The target is the putative fatty acyl-CoA reductase CG5065 from Ixodes scapularis.

Target sequence: MAGEIDMLILQAVPRNVKYSKVQRFYQDEVIFITGATGFLGKALLEKLLRSCPGIERIYLLIRPKRDFSPTRRLELLLRSACFERLRQECPSSLNKLVVVDGDIREEKLGLKSGDYERLASDVSMVFHTAADVRFNQSLRNAVKINMEGTKHVLDLCHHIKKMKAVVHVSTAFAHSDLDALEERVYPSTVKPDDIISLTK

Starting nanobody, numbered sequentially along the chain: QVQLQESGGGLVQSGGSLRLSCAASRNIDFFKIMGWYRQAPGNQRELVASINRMGTTNYVDSVKGRFTISRDIAENTVYLQMNSLNPEDTAVYYCKGHERLRRKNYDYWGKGTQVTVSS

Backbone model:
């Protein structure tokens, strides 16, 4: 898991780049992450904040869930064991996180007026992680959510003016930790070359 | 573009309380830090209280224990609860939003609301 998160962080960076250059690649960058409350997304978020301290801001797409607002959901996430090290070692890094209330299933990500345009103007890097799938969710519904969500995220990417990288986190990467998914349930990882074609 | 609108000021007797509100025209979680400043006649504008995205607060010594800054992200509003007011708290109170993006600093100010504390 941890080693695979390192690979996701490196996937956005050109090949043969030294680790010190990886940190420079992220310097002053503004990142948009979907699925940050999920199993993979939270590990990715923690590692980015801890390993790439030059990141300027991370926008998190979080929808309300039951009685929890997006802000409350982030608060609970950040108090979890996954973020214990970050809270103790680099608590100020959490100030880089900005919640945007939305839903990947909705057109324009269901964002409030002005938030979509703000993301398009500010963001330069996108990490789209697949929806976290539990045994309460059918395989057909999980595939639909991931396919529709990917389309909506790519639509945003077409509006991003400063696009530098798009990374799509594969569900196959998370398969070993999910009991209900078939091995073939996977949105593919978006490679750096694919990112170039999206920014043209 | 960004608009900050203060309200809740007025005349109050010494020992009284007021609650100031600062409504923002955009998601206040976009600001790195928000705060309340005040300016009495003949003085420079001074920080009173601030709050960051994590909810960490800071206060000038003269208001500690009496004033409380808070925010409601859903309502895009920052509050200043002012208790145990005294005449030295008389000033125009301003809301400020501070954003830092790509090494540039951006400051946004409200128009201010008058607080007057009578003896």
């Amino acid at each position: 898991m941890a080693g695979e998160i390192d690979m996701l962080i490196l996937q956005a960076v050109p090949r043969n780049v030294k680790y010190s250059k990886v940190q420079r690649f992220y310097q002053d960058e503004v990142i948009f992450i979907t699925g940050a409350t999920g199993f993979l997304g939270k590990a990715l978020l923690e590692k980015l904040l801890r390993s790439c301290p030059g990141i300027e801001r991370i926008y998190l797409l979080i929808r309300p869930k039951r009685d929890f607002s997006p802000t409350r959901r982030l608060e609970l996430l950040l108090r979890s064991a996954c973020f214990e090290r970050l809270r103790q070692e680099c608590p100020s890094s959490l100030n880089k996180l900005v919640v945007v209330d939305g839903d990947i299933r909705e057109e324009k990500l269901g964002l409030k007026s002005g938030d979509y345009e703000r993301l398009a103007s500010d963001v330069s890097m996108v990490f789209h992680t697949a929806a976290d799938v539990r045994f309460n969710q059918s395989l057909r519904n999980a595939v639909k959510i991931n396919m529709e969500g990917t389309k909506h995220v790519l639509d945003l990417c077409h509006h991003i003016k400063k696009m530098k990288a798009v990374v799509h986190v594969s569900t196959a990467f998370a398969h070993s930790d999910l009991d209900a998914l078939e091995e073939r349930v996977y949105p593919s990882t978006v490679k750096p070359d694919d990112i170039i074609s999206l920014t043209k | 573009q960004v608009q900050l609108q203060e309200s809740g000021g007025g005349l109050v007797q010494s020992g009284g309380s007021l609650r100031l509100s600062c409504a923002a025209s955009r998601n206040i979680d976009f600001f790195k830090i928000m705060g309340w400043y005040r300016q009495a006649p003949g003085n420079q504008r001074e920080l009173v209280a601030s709050i960051n995205r994590m909810g960490t607060t800071n206060y000038v010594d003269s208001v500690k224990g009496r004033f409380t800054i808070s925010r409601d992200i859903a309502e895009n509003t920052v509050y200043l609860q002012m208790n145990s007011l005294n005449p030295e708290d008389t000033a125009v109170y301003y809301c400020k939003g501070h954003e830092r993006l790509r090494r540039k600093n951006y400051d946004y100010w409200g128009k201010g609301t008058q607080v007057t504390v009578s003896s």

All structures and binding outcomes described here come from computational prediction, not from measurement.

The first step puts serine in place of Met54, in the nanobody's CDR2, and is predicted to be deleterious. The model cannot place the nanobody on the target with confidence before or after, so no contact explains the result. The starting design remains the parent sequence, the one each new variant is built from and compared with.

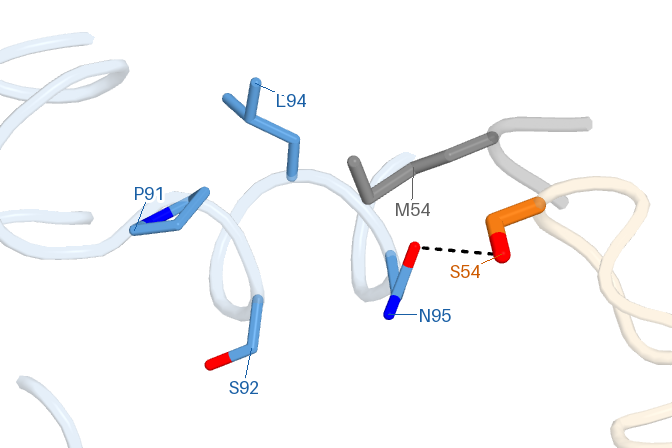
Serine in place of Met54 near target Leu94 and Asn95, with the old side chain in gray, the new one in orange and target residues in blue. These views use one predicted model apiece and draw its polar contacts as dashes; a bond that most other predictions lack is treated as absent in the text.

Serine in place of Arg53, also in CDR2, is computed to be unfavorable. A long, positive side chain becomes a short, neutral one, but there is still no reliable binding mode to interpret.

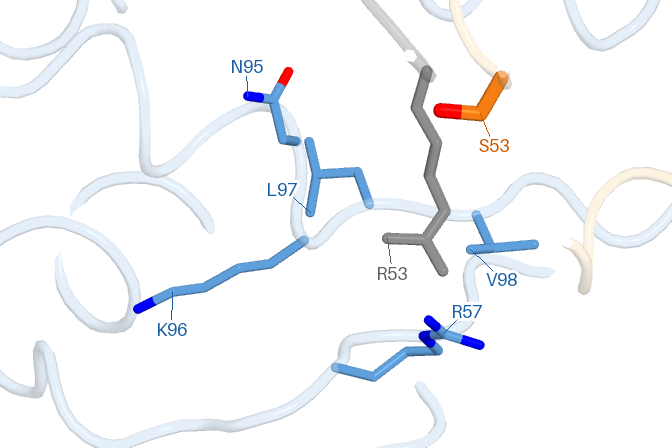
Serine in place of Arg53, with target Arg57, Asn95 and Val98.

With lysine in place of Arg53, the nanobody is again predicted to bind worse, and its placement stays uncertain. Lysine keeps the charge, which suggests that charge alone cannot stand in for this arginine.

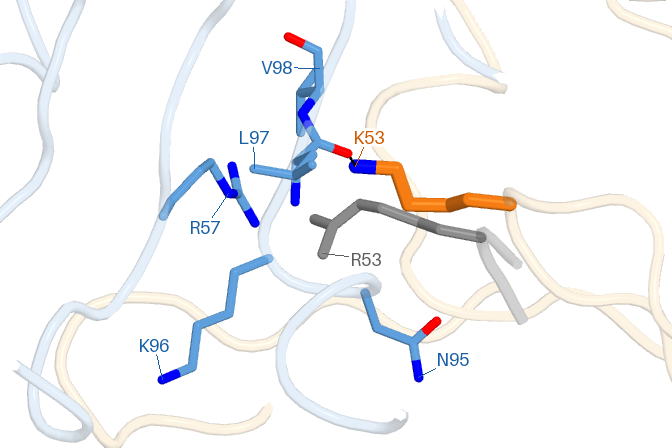
Lysine in place of Arg53, with target Arg57, Asn95 and Val98.

Leucine in place of Phe30, in CDR1, is predicted to be harmful. The side chain stays hydrophobic and loses its ring, but without a dependable structure we cannot say why that matters.

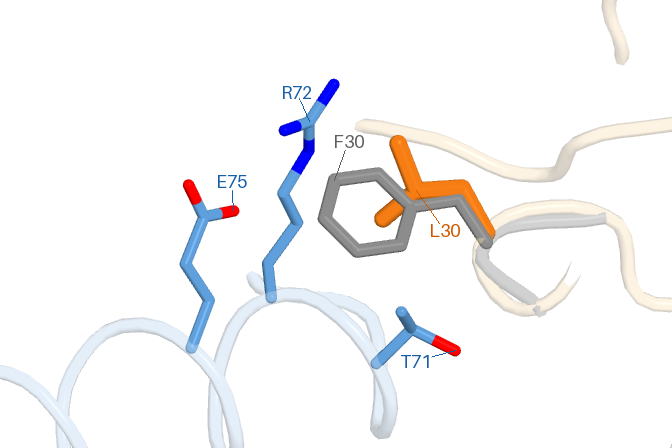
Leucine in place of Phe30 near target Thr71, Arg72 and Glu75, with the old binder laid onto the new pose.

Asparagine in place of Glu99, in CDR3, is computed to be unfavorable. It removes a negative charge and leaves the pose unresolved, so the parent sequence is unchanged.

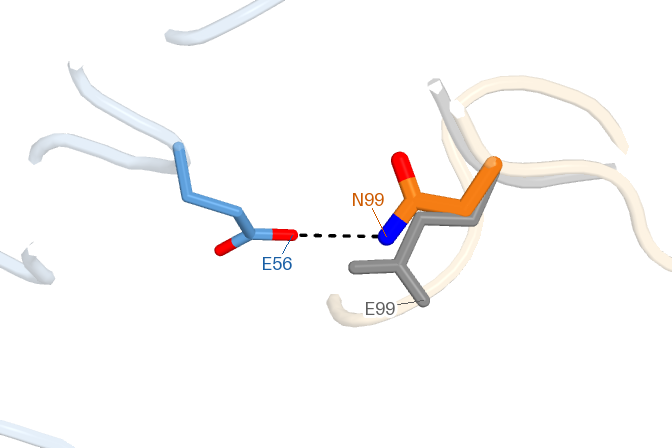
Asparagine in place of Glu99 near target Glu56, with the old binder laid onto the new pose.

Leucine in place of Asp29, in CDR1, is predicted to be highly beneficial. The model now settles on a pose, with Leu29 grazing target Thr71 and the strand residues Val98 and Val99. Such light contact hardly accounts for so large a gain. Removing the aspartate may matter as much as adding leucine, since a carboxylate is costly to bury against valines. This variant becomes the parent sequence.

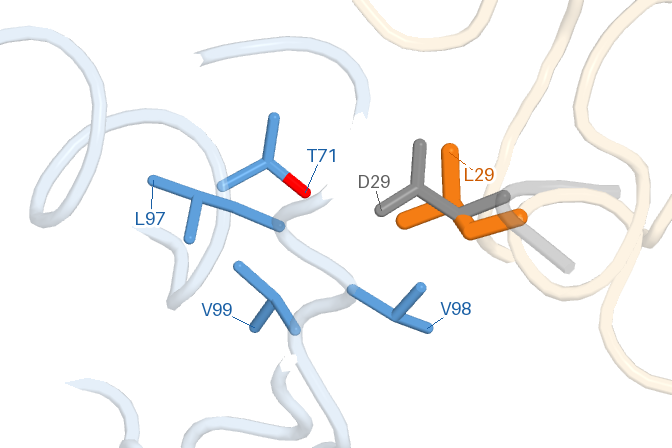
Leucine in place of Asp29, with target Thr71, Val98 and Val99.

On this new background, leucine in place of Phe30 is predicted to be neutral. The phenylalanine lies against target Tyr59, Val98, Val100, Asp115 and Arg118, and its backbone hydrogen-bonds to Arg57. Leucine keeps only the packing with Tyr59 and Arg118, and nanobody Arg102 loses a hydrogen bond to target Ser124. Those two surviving contacts may be enough. Phe30 stays, but notice that one substitution can fare differently in different backgrounds.

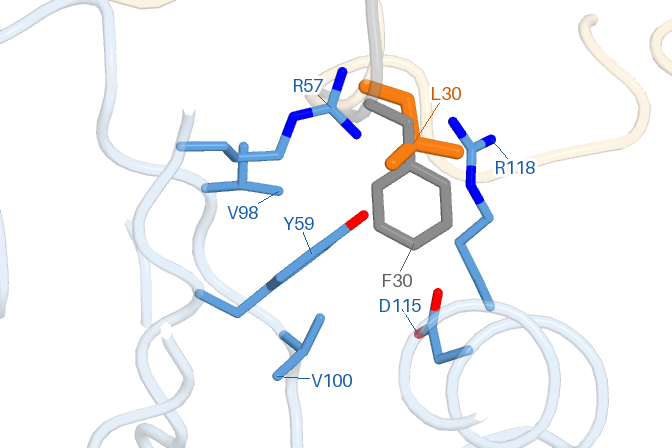
Leucine in place of Phe30, with target Tyr59, Val98, Asp115 and Arg118.

With phenylalanine in place of Leu101, in CDR3, the nanobody is predicted to bind better. Leucine offers only a backbone hydrogen bond to target Glu56, whereas the ring rests against target Val30, Glu56, Arg57 and Asp122. A broad, flat side chain probably suits the valine and the nonpolar stems of these charged residues.

Other contacts shift too. The backbone of framework Ala74 gains a hydrogen bond to target Lys112, and nanobody Arg102 now packs against target Glu56. Nanobody Phe30 gives up its contacts with target Arg57 and Val100, and nanobody Arg53 loses a backbone hydrogen bond to target Asn95. Phe101 is carried forward.

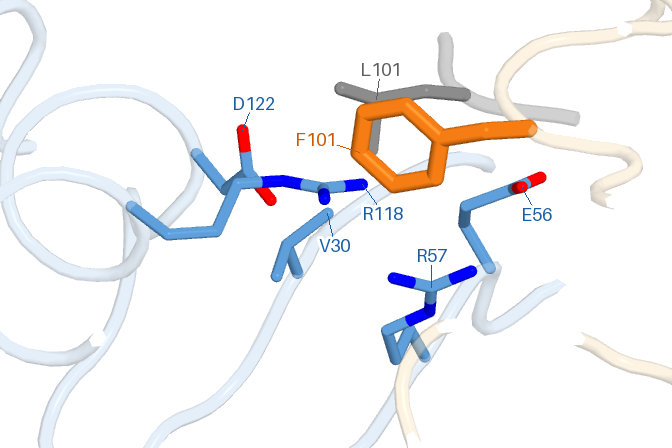
Phenylalanine in place of Leu101, with target Val30, Glu56, Arg57 and Asp122.

Glutamate in place of Phe30 is predicted to be deleterious. It loses the ring's packing against target Val98 and Asp115, but gains a salt bridge with Arg118, a hydrogen bond to Tyr59 and a backbone hydrogen bond to Arg57. It also brings a negative charge close to target Asp115. That repulsion, with the cost of stripping water from a carboxylate, plausibly outweighs the new bonds.

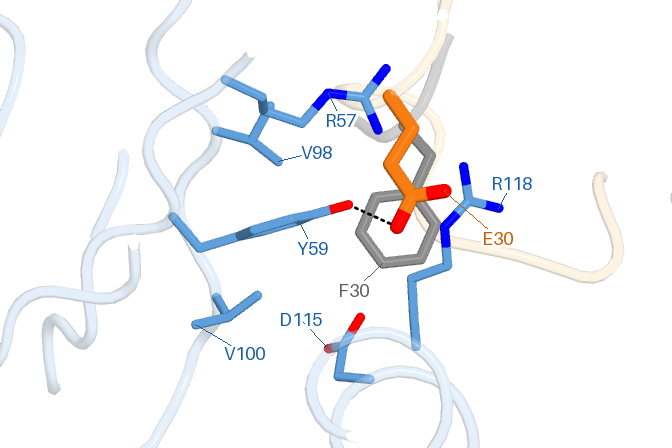
Glutamate in place of Phe30, with target Arg57, Tyr59, Asp115 and Arg118.

Tyrosine in place of Arg100, in CDR3, is predicted to be neutral and is not kept. Both side chains only brush target Glu56 and Arg57, so there seems little to gain or lose.

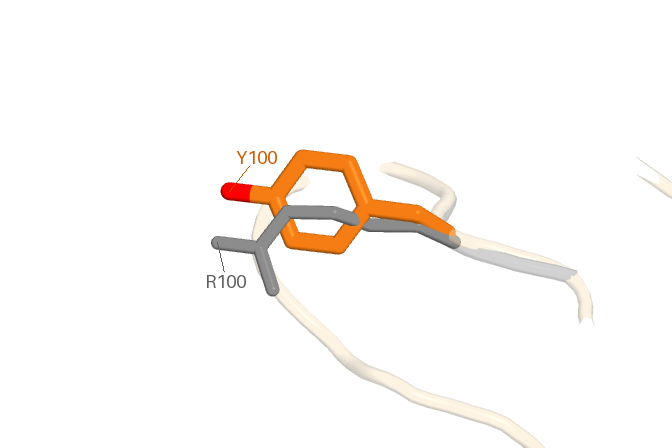
Tyrosine in place of Arg100, with no target residue close enough to draw.

Leucine in place of Asn27, in CDR1, is computed to be strongly unfavorable. Asparagine packs against target Asp115 and hydrogen-bonds to it. Leucine instead packs against target Val100 and bonds to Asp115 only through its backbone, while nanobody Arg100 gains a backbone hydrogen bond to target Arg57. The likely lesson is that Asp115 needs a polar side chain as its partner, and extra hydrophobic contact does not compensate.

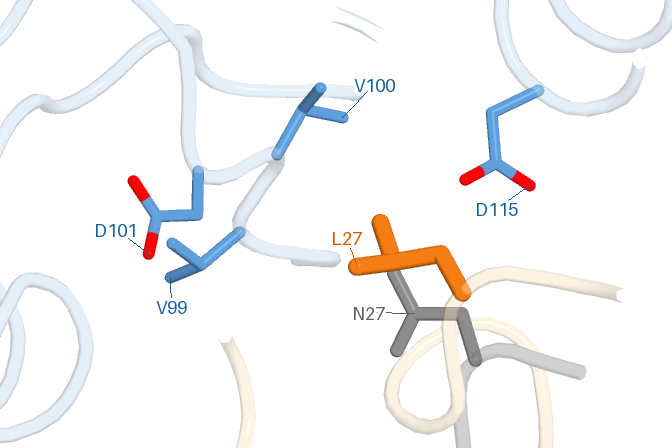
Leucine in place of Asn27, with target Val100 and Asp115.

With proline in place of Arg103, in CDR3, the nanobody is predicted to bind far worse. The arginine forms a salt bridge with target Asp28, whereas the proline variant cannot be placed reliably at all. Proline removes the charge, but it also restricts the backbone and lacks an amide hydrogen, so this step alone cannot identify the cause.

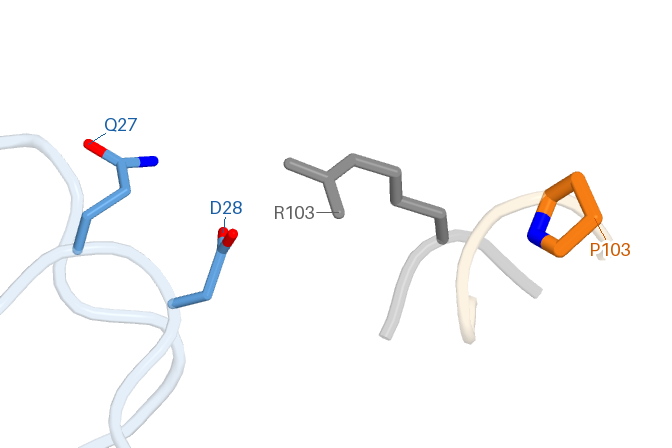
Proline in place of Arg103 near target Gln27 and Asp28, with the variant laid onto the earlier design's pose.

Asparagine in place of Lys32, in CDR1, is predicted to be helpful. Neither residue touches the target consistently, so contacts do not explain the gain; an effect on loop shape or overall charge is possible. Asn32 joins the parent sequence.

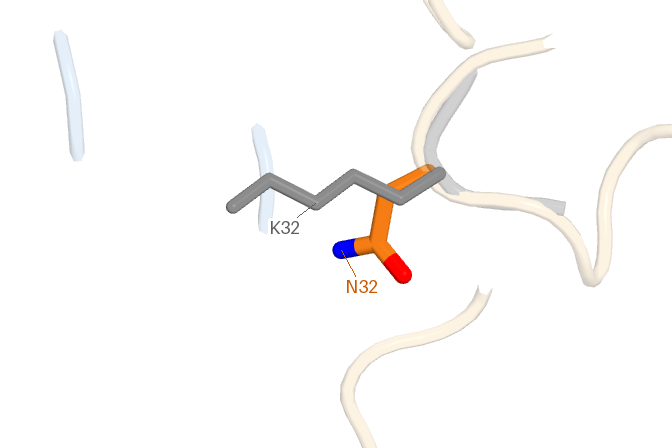
Asparagine in place of Lys32, with no target residue close enough to draw.

Tyrosine in place of Phe30 is predicted to be harmless, though it brings no gain and is not adopted. The ring still packs against target Tyr59, Val98 and Arg118, and a hydrogen bond replaces the packing against Asp115. Taken with leucine and glutamate, this suggests that the site accepts various sizeable, uncharged side chains in this pose but disfavors a negative one.

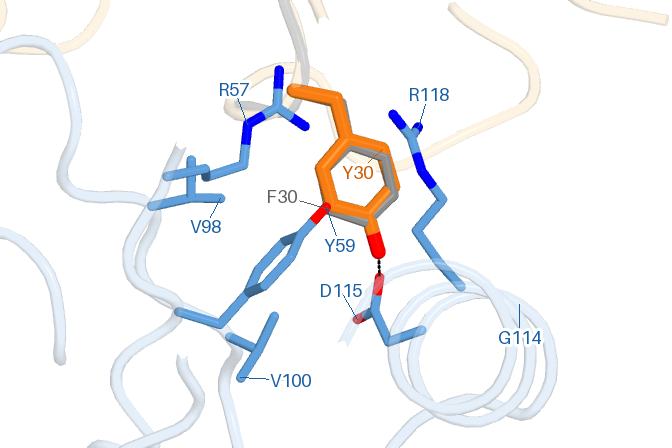
Tyrosine in place of Phe30, with target Tyr59, Val98, Asp115 and Arg118.

Glycine in place of Arg103 is predicted to be neutral, and the arginine stays. The salt bridge with target Asp28 disappears and no lasting contact replaces it. The bridge therefore looks dispensable, and the earlier loss with proline more likely reflects a constraint on the CDR3 backbone.

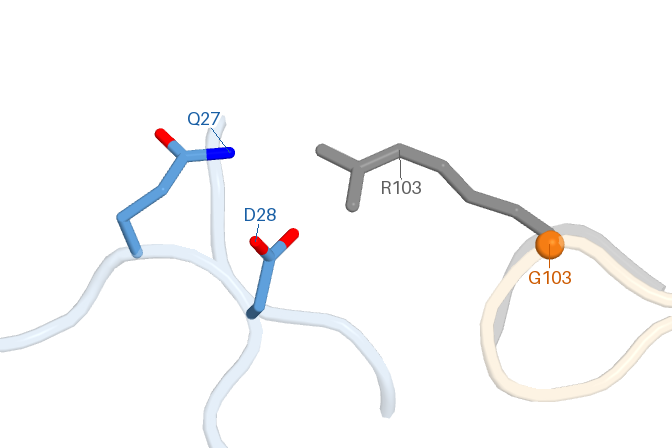
Glycine in place of Arg103, with target Gln27 and Asp28.

Glutamine in place of Glu99 is predicted to be very harmful. Glutamate forms salt bridges with both target Arg57 and Arg118, while glutamine, similar in size but neutral, scarcely reaches either. The hydrogen bonds from nanobody Asn27 to target Asp115 and from nanobody Ala74 to target Lys112 also vanish, and new CDR2 packing near target Leu94 and Asn95 does not make up for them. The negative charge appears to anchor the pose, consistent with the earlier result for asparagine.

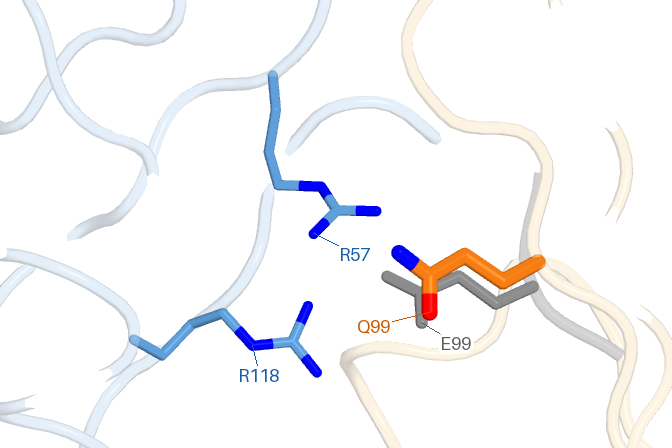
Glutamine in place of Glu99, with target Arg57 and Arg118.

Lysine in place of Arg100 is predicted to be neutral and is not kept. Like arginine and tyrosine, it makes only glancing contact with target Glu56 and Arg57, as expected of a tolerant position at the rim.

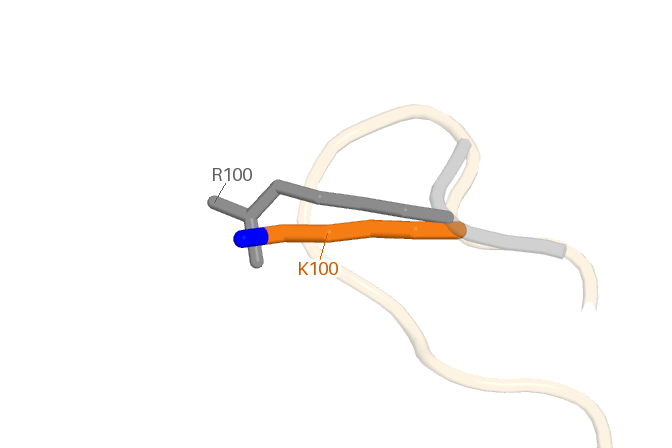
Lysine in place of Arg100, with no target residue close enough to draw.

The best design overall carries leucine in place of Asp29, asparagine in place of Lys32 and phenylalanine in place of Leu101. It is predicted to bind far better than the starting nanobody, with a confidently modelled interface.

Final sequence: QVQLQESGGGLVQSGGSLRLSCAASRNILFFNIMGWYRQAPGNQRELVASINRMGTTNYVDSVKGRFTISRDIAENTVYLQMNSLNPEDTAVYYCKGHERFRRKNYDYWGKGTQVTVSS

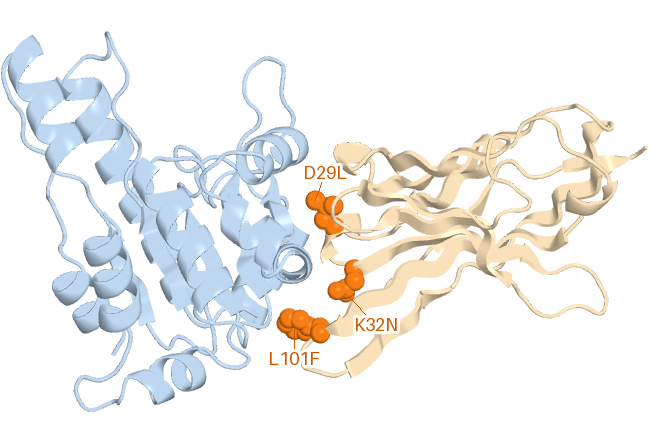
The whole final complex, with the target in pale blue, the nanobody in pale orange and the side chains that differ from the start as orange spheres.

For this target, the predictions favor two polar anchors on the nanobody: a negative side chain at position 99, bridging target Arg57 and Arg118, and a hydrogen-bonding one at position 27, facing target Asp115. Around them they favor nonpolar packing, with leucine at 29 against target Val99, a sizeable uncharged residue at 30 against target Tyr59 and Arg118, and an aromatic ring at 101 against target Val30, Glu56, Arg57 and Asp122.

They also favor asparagine over lysine at nanobody position 32, for reasons the contacts do not reveal. Arg53, which meets target Asn95 and Val98 in the final model, and Met54 seem worth keeping, although both were tested only while the pose was uncertain. Position 100 tolerates varied side chains, and position 103 can do without its salt bridge. The choices the predictions disfavor are an acidic residue at 29 or 30, leucine at 27, a neutral amide at 99 and proline at 103.